Side-chain substitutions in a nanobody designed against retinol-binding protein 2

The target is retinol-binding protein 2: MTKDQNGTWEMESNENFEGYMKALDIDFATRKIAVRLTQTKIIVQDGDNFKTKTNSTFRNYDLDFTVGVEFDEHTKGLDGRNVKTLVTWEGNTLVCVQKGEKENRGWKQWVEGDKLYLELTCGDQVCRQVFKKK

The starting nanobody (VHH) is: QVQLQESGGGLVQPGGSLRLSCAASGFTQPYPLESWVRQAPGEGREWVSDILVQSGRTYYADSVKGRFTIARDNVKNTLYLLMDSLKSDDTAVYYCARYVWDEEKGRFVEYWGQGTQVTVSS

Here is the predicted structure of the unmutated complex.
């Protein structure tokens, strides 16, 4: 497996995004729409330095980080919270902890072949997304 | 003044067919999908079907899958629900719904029509 996550990744599946958004207190109408939207993830990686974009019809989210360096994140276009975010490597998996109001919030992201897997966690809810390399 | 207006409801025998229409006017904001939702007497609203505006991809509740077809005519700005093999359990007021992104509120806002009655009776 590889630490190289570079590429343009197109969403193939999005399991339990409803539960994850509900844990973040996202309103009903927004959850109904968001579960239907297909997302595109663009990753530009140079070693441990990541510049990422997650785009959909109604939300574009840019997240830039360096692995091992904690930063302040404002989750614009989702729940709008301010969190302290730290991304680390566990093997070839990026593991992210988002410290703030919500317990057990974070994500894990890894590549297998031409697929990128993303697990989003908040409380007891886990959302599993799969993207395919474009 | 945004408006959604359903039509095409009526009384039909079990096994029959109906085509519902939803005409939209006055909308200027983008929207990602449209829905049909129904409400039987004394019950909450039940989702029936979605259609994505850009891709045309469709989704159906298990209770109607294989019997109902959602479609959209972009030229007429009209949403349709083609209902076949109707059952008494399909008796309800049918609403079309549109979800529109509100930049100022940072969320989707729901718009509903007035509804059209479908009655399936033996």
């Amino acid at each position: 497996m590889t630490k190289d996550q570079n590429g343009t990744w197109e969403m193939e599946s999005n399991e339990n995004f409803e539960g994850y958004m509900k844990a973040l207190d996202i309103d009903f109408a927004t959850r109904k729409i968001a579960v239907r939207l297909t997302q595109t993830k663009i990753i530009v990686q140079d070693g441990d330095n990541f510049k990422t974009k997650t785009n959909s019809t109604f939300r574009n989210y840019d997240l830039d980080f360096t692995v091992g360096v904690e930063f302040d994140e404002h989750t614009k276009g989702l729940d709008g919270r301010n969190v302290k975010t730290l991304v680390t490597w566990e093997g070839n998996t990026l593991v992210c902890v988002q410290k703030g109001e919500k317990e057990n919030r974070g994500w894990k992201q890894w590549v297998e072949g031409d697929k990128l897997y993303l697990e989003l966690t908040c409380g007891d809810q886990v959302c599993r997304q799969v993207f395919k390399k474009k | 003044q945004v408006q959604l207006q359903e039509s095409g409801g009526g009384l039909v025998q079990p096994g029959g067919s109906l085509r519902l229409s939803c005409a939209a006017s006055g909308f200027t904001q983008p929207y990602p999908l449209e829905s049909w939702v129904r409400q039987a007497p004394g019950e909450g609203r039940e989702w029936v079907s979605d259609i994505l505006v850009q891709s045309g991809r469709t989704y159906y509740a298990d209770s109607v899958k294989g019997r109902f077809t959602i479609a959209r005519d972009n030229v007429k700005n009209t949403l349709y629900l083609l209902m076949d093999s109707l059952k008494s359990d399909d008796t309800a007021v049918y609403y079309c719904a549109r979800y529109v992104w509100d930049e100022e509120k940072g969320r989707f806002v729901e718009y509903w029509g007035q509804g059209t009655q479908v009655t399936v009776s033996s």

The site centres on a helical stretch of the target, where hydrophobic Phe28, Ala29 and Ile33 sit alongside polar Thr30 and positively charged Lys32 and Arg36. Nearby loops contribute Leu37 and Phe58. Residues are numbered sequentially along each chain, so nanobody positions do not follow a standard antibody scheme.

The starting binder meets this surface with all three of its binding loops, CDR1, CDR2 and CDR3. Each mutant is made from, and compared with, the best design so far, called the reference. Every structure described here, and every gain, loss or lack of change, is a computed estimate rather than a measurement.

1. Y59W replaces a CDR2 tyrosine that lies against the target's Arg36. Predicted binding is greatly improved, and this mutant becomes the reference. Trp59 rests on the same arginine, while the binder's Glu110 picks up a contact with target Phe28. The larger indole ring probably covers more of the arginine, whose flat, positively charged end pairs well with an electron-rich aromatic face.

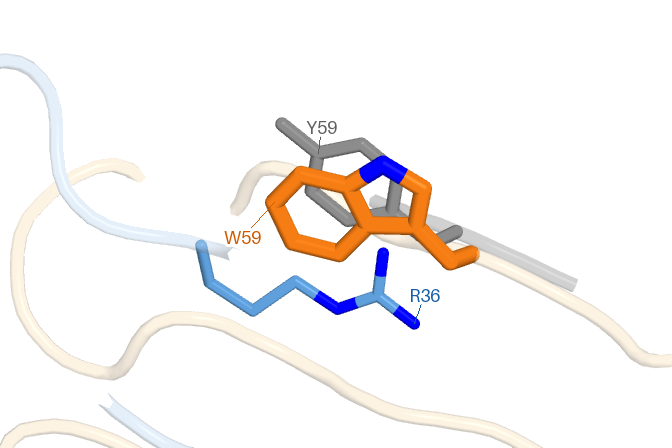
Y59W beside target Arg36, with the old side chain in gray, the new one in orange and the target in blue. These views use one predicted model apiece and draw its polar contacts as dashes; the text goes by what most predictions agree on, which may be fewer bonds.

2. Y99F and G106A both alter CDR3. Tyr99 touches the target's Ala29, Lys32 and Ile33, whereas Gly106 has no lasting contact. Predicted binding is essentially unchanged, so the reference stays. Phe99 keeps the tyrosine's partners and adds target Phe28, Ala106 remains out of contact, and the binder's Asp50 settles against target Arg36. The ring at 99 may matter more than its hydroxyl, although neither substitution is tested alone.

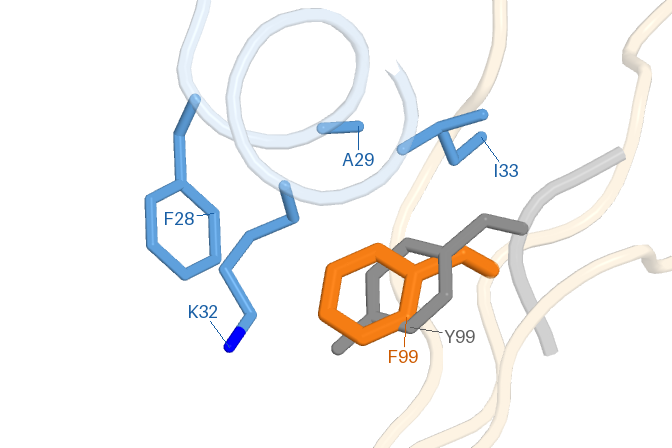
Y99F with target Phe28, Ala29, Lys32 and Ile33.

3. S35G removes a small CDR1 side chain that only grazes the target's Lys32. The modelled interface deteriorates, and serine is retained. Gly35 makes no persistent contact with the target. So faint a lost contact hardly explains the result, though glycine's extra flexibility could loosen the base of the loop.

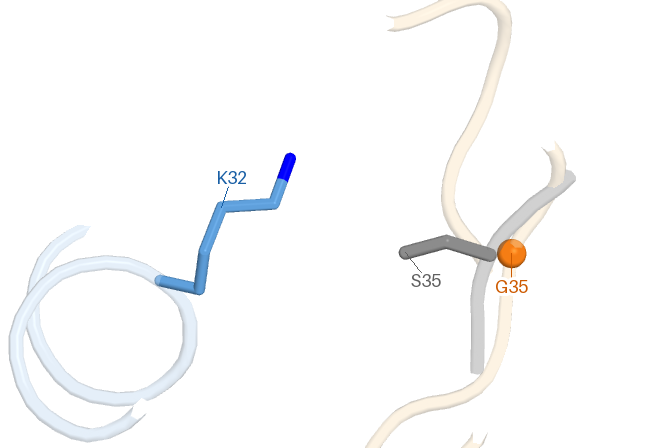
S35G and target Lys32.

4. L33D puts a negative charge in CDR1, where leucine nestles among the target's Lys32, Ile33 and Arg36. By the model, this mutant is far less likely to bind, and it is set aside. Asp33 forms salt bridges with Lys32 and Arg36 and still touches Ile33. The binder's Ser35 gains a hydrogen bond to Lys32, and its Trp101 meets target Phe58 and hydrogen-bonds to that residue's backbone. However, binder Phe108 loses target Ala29, and binder Glu110 loses target Phe28. Stripping water from a carboxylate is costly, and here the new polar contacts probably fail to repay that cost.

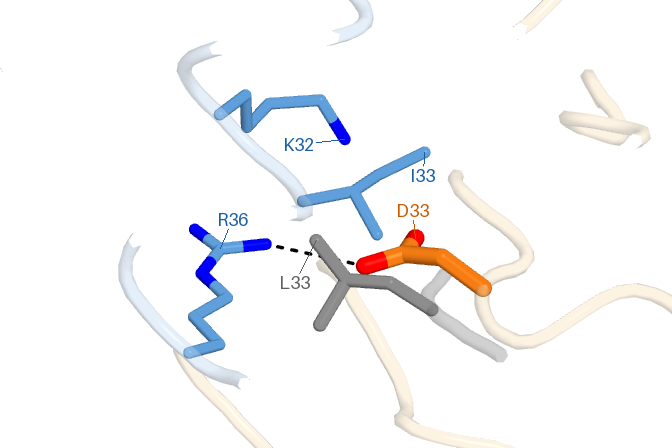
L33D among target Lys32, Ile33 and Arg36.

5. V109I adds a carbon to a CDR3 residue that just brushes the target's Ala29. Predicted binding is reduced, so valine stays. Ile109 has no stable target contact, while the binder's Trp101 gains one with target Phe58. These changes offer no clear reason for the decline.

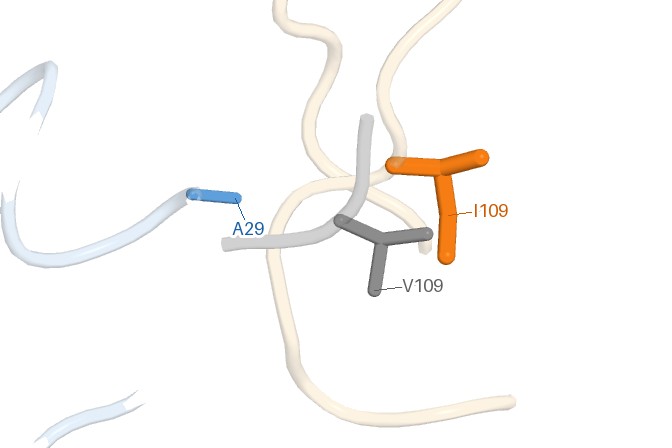
V109I and target Ala29.

6. E110Y exchanges a CDR3 glutamate, which leans on the target's Phe28, for an aromatic residue. The modelled interface is about as good as before, and the reference keeps its glutamate. Tyr110 touches the same phenylalanine, suggesting that this contact depends little on either a charge or a ring.

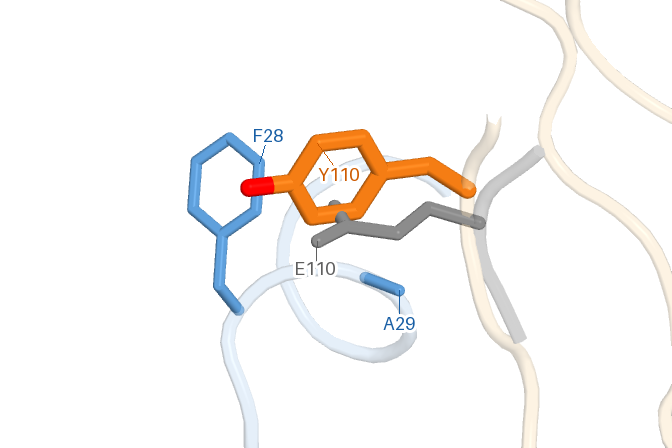
E110Y with target Phe28 and Ala29.

7. P30F and W59D change CDR1 and CDR2 together. Pro30 contacts the target's Phe58, and Trp59 covers its Arg36. The pair reduces predicted binding and is not carried forward. Phe30 has no steady partner, Asp59 forms salt bridges with target Lys32 and Arg36, and the nanobody shifts on the site. Its Leu33 trades target Arg36 for Ala29, and its Trp47 reaches target Phe28 and Lys32. Binder Pro32 and Tyr99 lose target Phe58 and Lys32, respectively. The salt bridges seem a poor exchange for the original packing, but either substitution could be responsible.

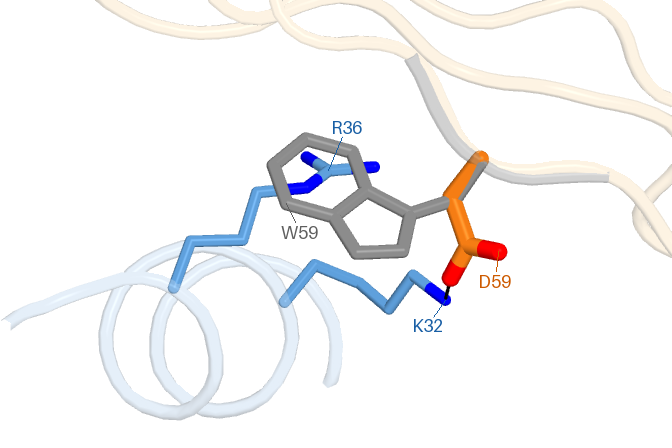
W59D with target Lys32 and Arg36, the old binder superimposed on the new pose.

8. L33F places an aromatic ring where the CDR1 leucine meets the target's Lys32, Ile33 and Arg36. The modelled interface deteriorates sharply, and leucine remains. Phe33 keeps those partners, but its neighbours are disturbed: binder Pro32 loses target Ile33, binder Tyr99 loses target Lys32, and binder Leu52 moves from target Arg36 to Leu37. The ring is probably too bulky for this space, even though it is hydrophobic like leucine.

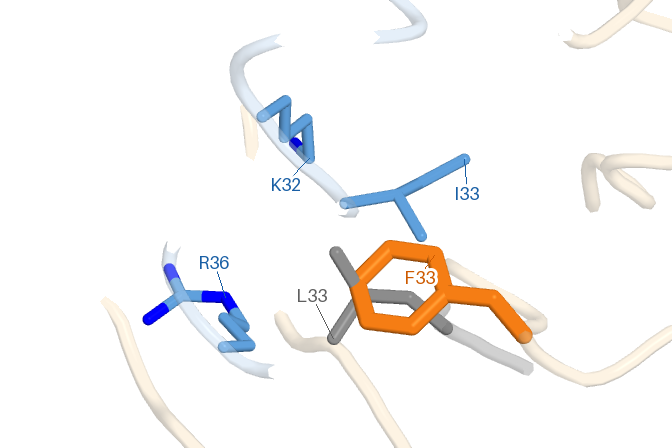
L33F among target Lys32, Ile33 and Arg36.

9. P32M swaps a rigid CDR1 proline, in contact with the target's Ile33 and Phe58, for a flexible methionine. Predicted binding holds roughly level, leaving the reference in place. Met32 keeps Ile33 and exchanges Phe58 for target Leu37, which the binder's Leu52 now touches too. One set of hydrophobic contacts appears to stand in for another.

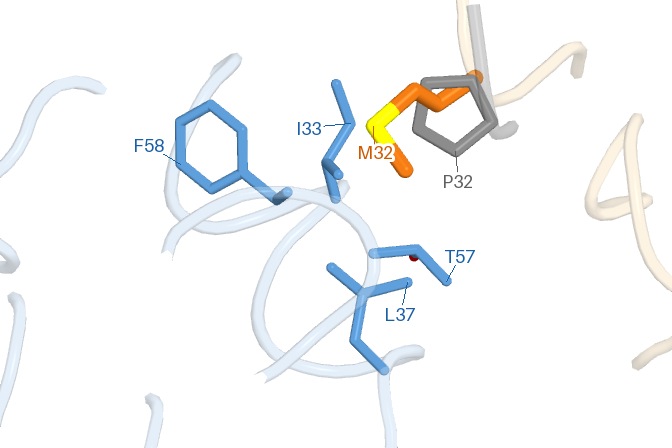
P32M with target Ile33, Leu37, Thr57 and Phe58.

10. L52I moves the branch point of a CDR2 side chain that lies along the target's Arg36. The model finds this mutant less likely to bind, and it is dropped. Ile52 still touches Arg36, and the binder's Trp101 gains target Phe58, so the contacts do not account for the loss. Branching next to the backbone may fit less comfortably here.

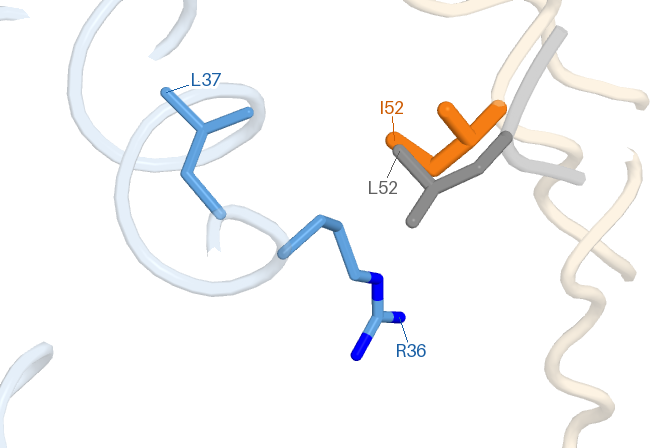
L52I beside target Arg36 and Leu37.

11. L52V shortens that same leucine next to the target's Arg36. Predicted binding is reduced, and Leu52 is again retained. Val52 touches target Leu37 instead of Arg36, and the binder's Pro32 loses target Phe58. Valine and isoleucine both branch at the first side-chain carbon, so the two results suggest a preference for leucine's shape.

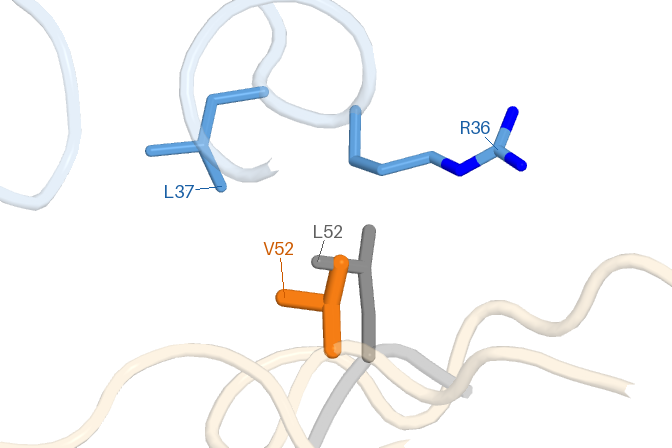
L52V beside target Arg36 and Leu37.

12. Y99N puts a small amide in place of the CDR3 ring that spans the target's Ala29, Lys32 and Ile33. A large reduction in predicted binding follows, and tyrosine stays. Asn99 reaches only Ile33. Elsewhere, binder Asp50 loses its salt bridge to target Lys32, while binder Leu52 and Phe108 part from target Arg36 and Ala29, respectively. Since the mutant carrying Phe99 holds level, an aromatic ring here plausibly supports the surrounding interface.

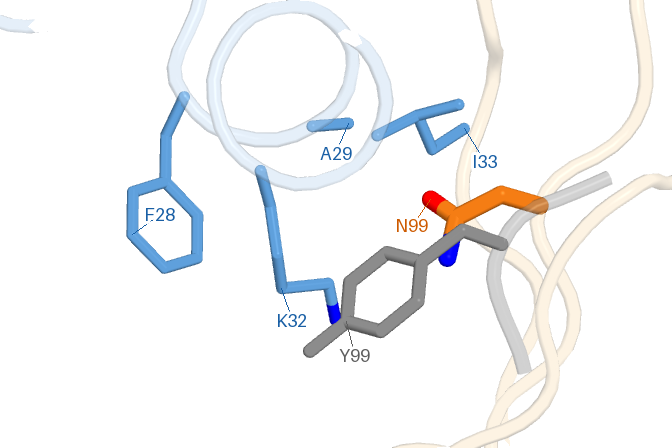
Y99N with target Phe28, Ala29, Lys32 and Ile33.

13. F108G removes a CDR3 side chain that touches the target's Ala29, Thr30, Ile33 and Phe58. The modelled interface improves, making this mutant the new reference. The backbone of Gly108 hydrogen-bonds to Thr30, and the binder's Trp101 settles against Thr30 and Phe58, although its Leu33 loses target Ile33. Removing the ring may let the loop approach the helix and leave room for the tryptophan. A side chain with many contacts is not necessarily the best occupant of its position.

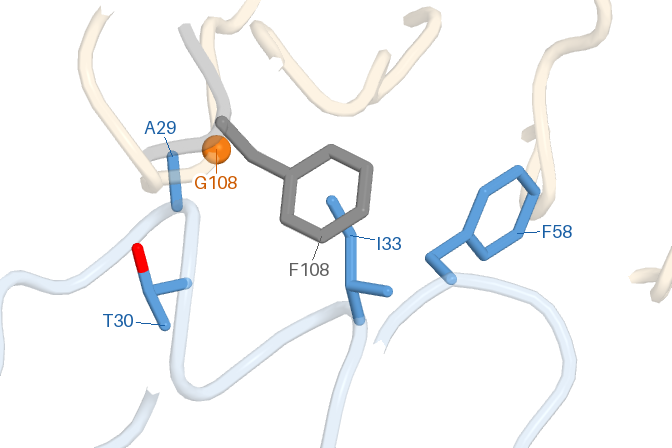
F108G with target Ala29, Thr30, Ile33 and Phe58.

14. L33V in CDR1 is paired with R107I in CDR3. In the current reference, Leu33 contacts the target's Lys32 and Arg36, and Arg107 only skims its Asp27 and Thr30. Predicted binding is reduced, and neither substitution is kept. Val33 holds Arg36 but exchanges Lys32 for target Ile33, while Ile107 stays as peripheral as the arginine. A poorer fit at 33 would agree with the other mutants there, but a cost from R107I cannot be excluded.

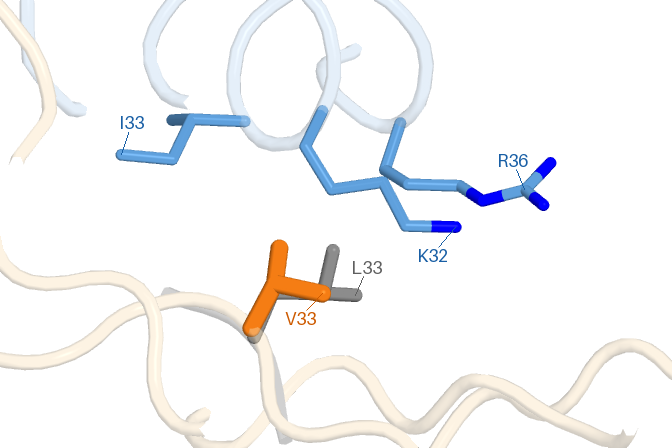
L33V among target Lys32, Ile33 and Arg36.

15. Y31S and P32I change adjacent CDR1 residues. Tyr31 has no sustained target contact, and Pro32 touches the target's Ile33 and Phe58. This mutant is more likely to bind, by the model, and takes over as the reference. Ser31 also stays out of contact, and Ile32 retains only Ile33. The contacts leave the gain unexplained. The loop may sit more easily without the proline or the bulky tyrosine, and the credit belongs to the pair.

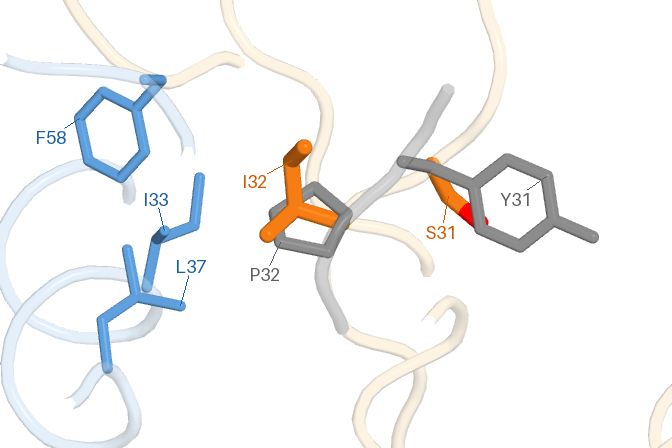
P32I and Y31S with target Ile33, Leu37 and Phe58.

16. Y99R introduces a positive charge where the CDR3 tyrosine now meets the target's Phe28, Ala29, Lys32 and Ile33. The modelled interface deteriorates, so the reference stands. Arg99 keeps only Lys32 and Ile33, and brings its charge close to that of the lysine. Binder Leu33 regains target Ile33, but binder Leu52 loses target Arg36. Charge repulsion and the missing ring probably both contribute.

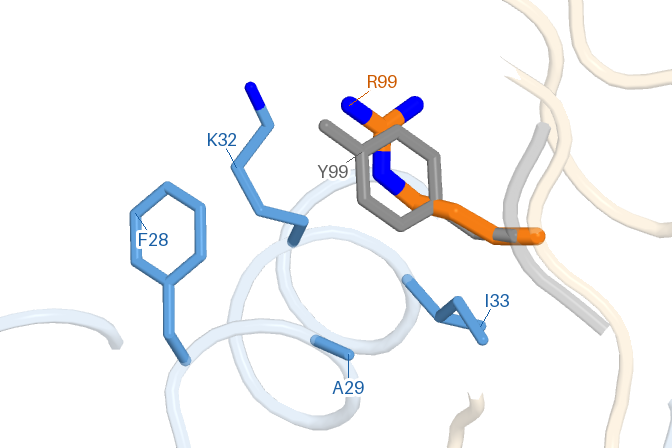
Y99R with target Phe28, Ala29, Lys32 and Ile33.

17. W101I and G108Q both fall in CDR3. Trp101 rests against the target's Thr30 and Phe58, and the Gly108 backbone hydrogen-bonds to Thr30. Predicted binding is greatly reduced, and the pair is discarded. Ile101 keeps only Phe58. Gln108 touches target Ala29, Thr30, Ile33 and Phe58 and hydrogen-bonds to target Thr30 and Arg59. Glutamine seems to refill the space that phenylalanine once occupied, but its effect cannot be separated from the loss of the tryptophan.

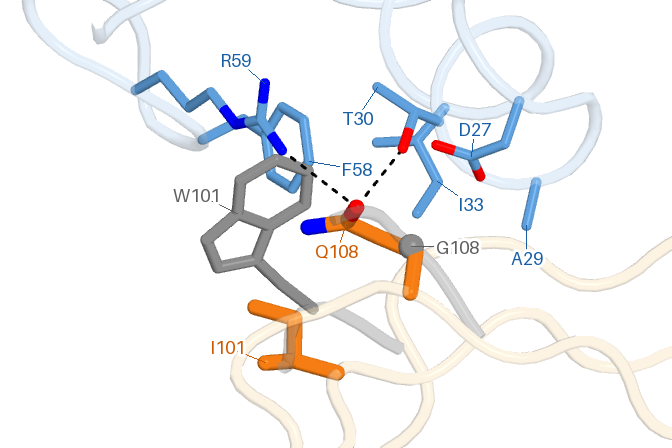
G108Q and W101I with target Asp27, Ala29, Thr30, Ile33, Phe58 and Arg59.

The best design overall is mutant 15, which carries Y31S, P32I, Y59W and F108G. Its predicted binding is greatly improved over the start, and its interface is modelled with confidence.

Its sequence is: QVQLQESGGGLVQPGGSLRLSCAASGFTQPSILESWVRQAPGEGREWVSDILVQSGRTWYADSVKGRFTIARDNVKNTLYLLMDSLKSDDTAVYYCARYVWDEEKGRGVEYWGQGTQVTVSS

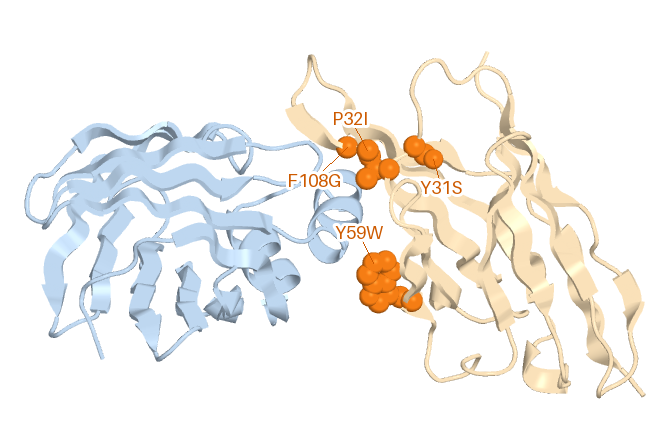
The whole final complex, with the target in pale blue, the binder in pale orange and the side chains that differ from the start as orange spheres.

Against this target, the predictions favor a binder that covers the helix with well-fitted aromatic and aliphatic side chains. An aromatic ring at binder position 99 spans target Phe28, Ala29, Lys32 and Ile33. Tryptophan at 59 and leucines at 33 and 52 surround target Arg36, while binder Asp50, which is never varied, supplies salt bridges to Lys32 and Arg36. Near target Thr30 and Phe58, the preferred arrangement is glycine at 108 with tryptophan at 101. Isoleucine at 32 is favored together with serine at 31, and position 110 accepts either glutamate or tyrosine.

The predictions argue against aspartate or a bulky ring at 33, branching next to the backbone at 52, and a small polar or positively charged residue at 99. Glycine at 35 and isoleucine at 109 also fare worse, despite lying at the margin of the interface. Although the site carries positive charge, both mutants that add an aspartate beside target Lys32 and Arg36 have reduced predicted binding, which suggests that side-chain fit counts for more here than additional salt bridges.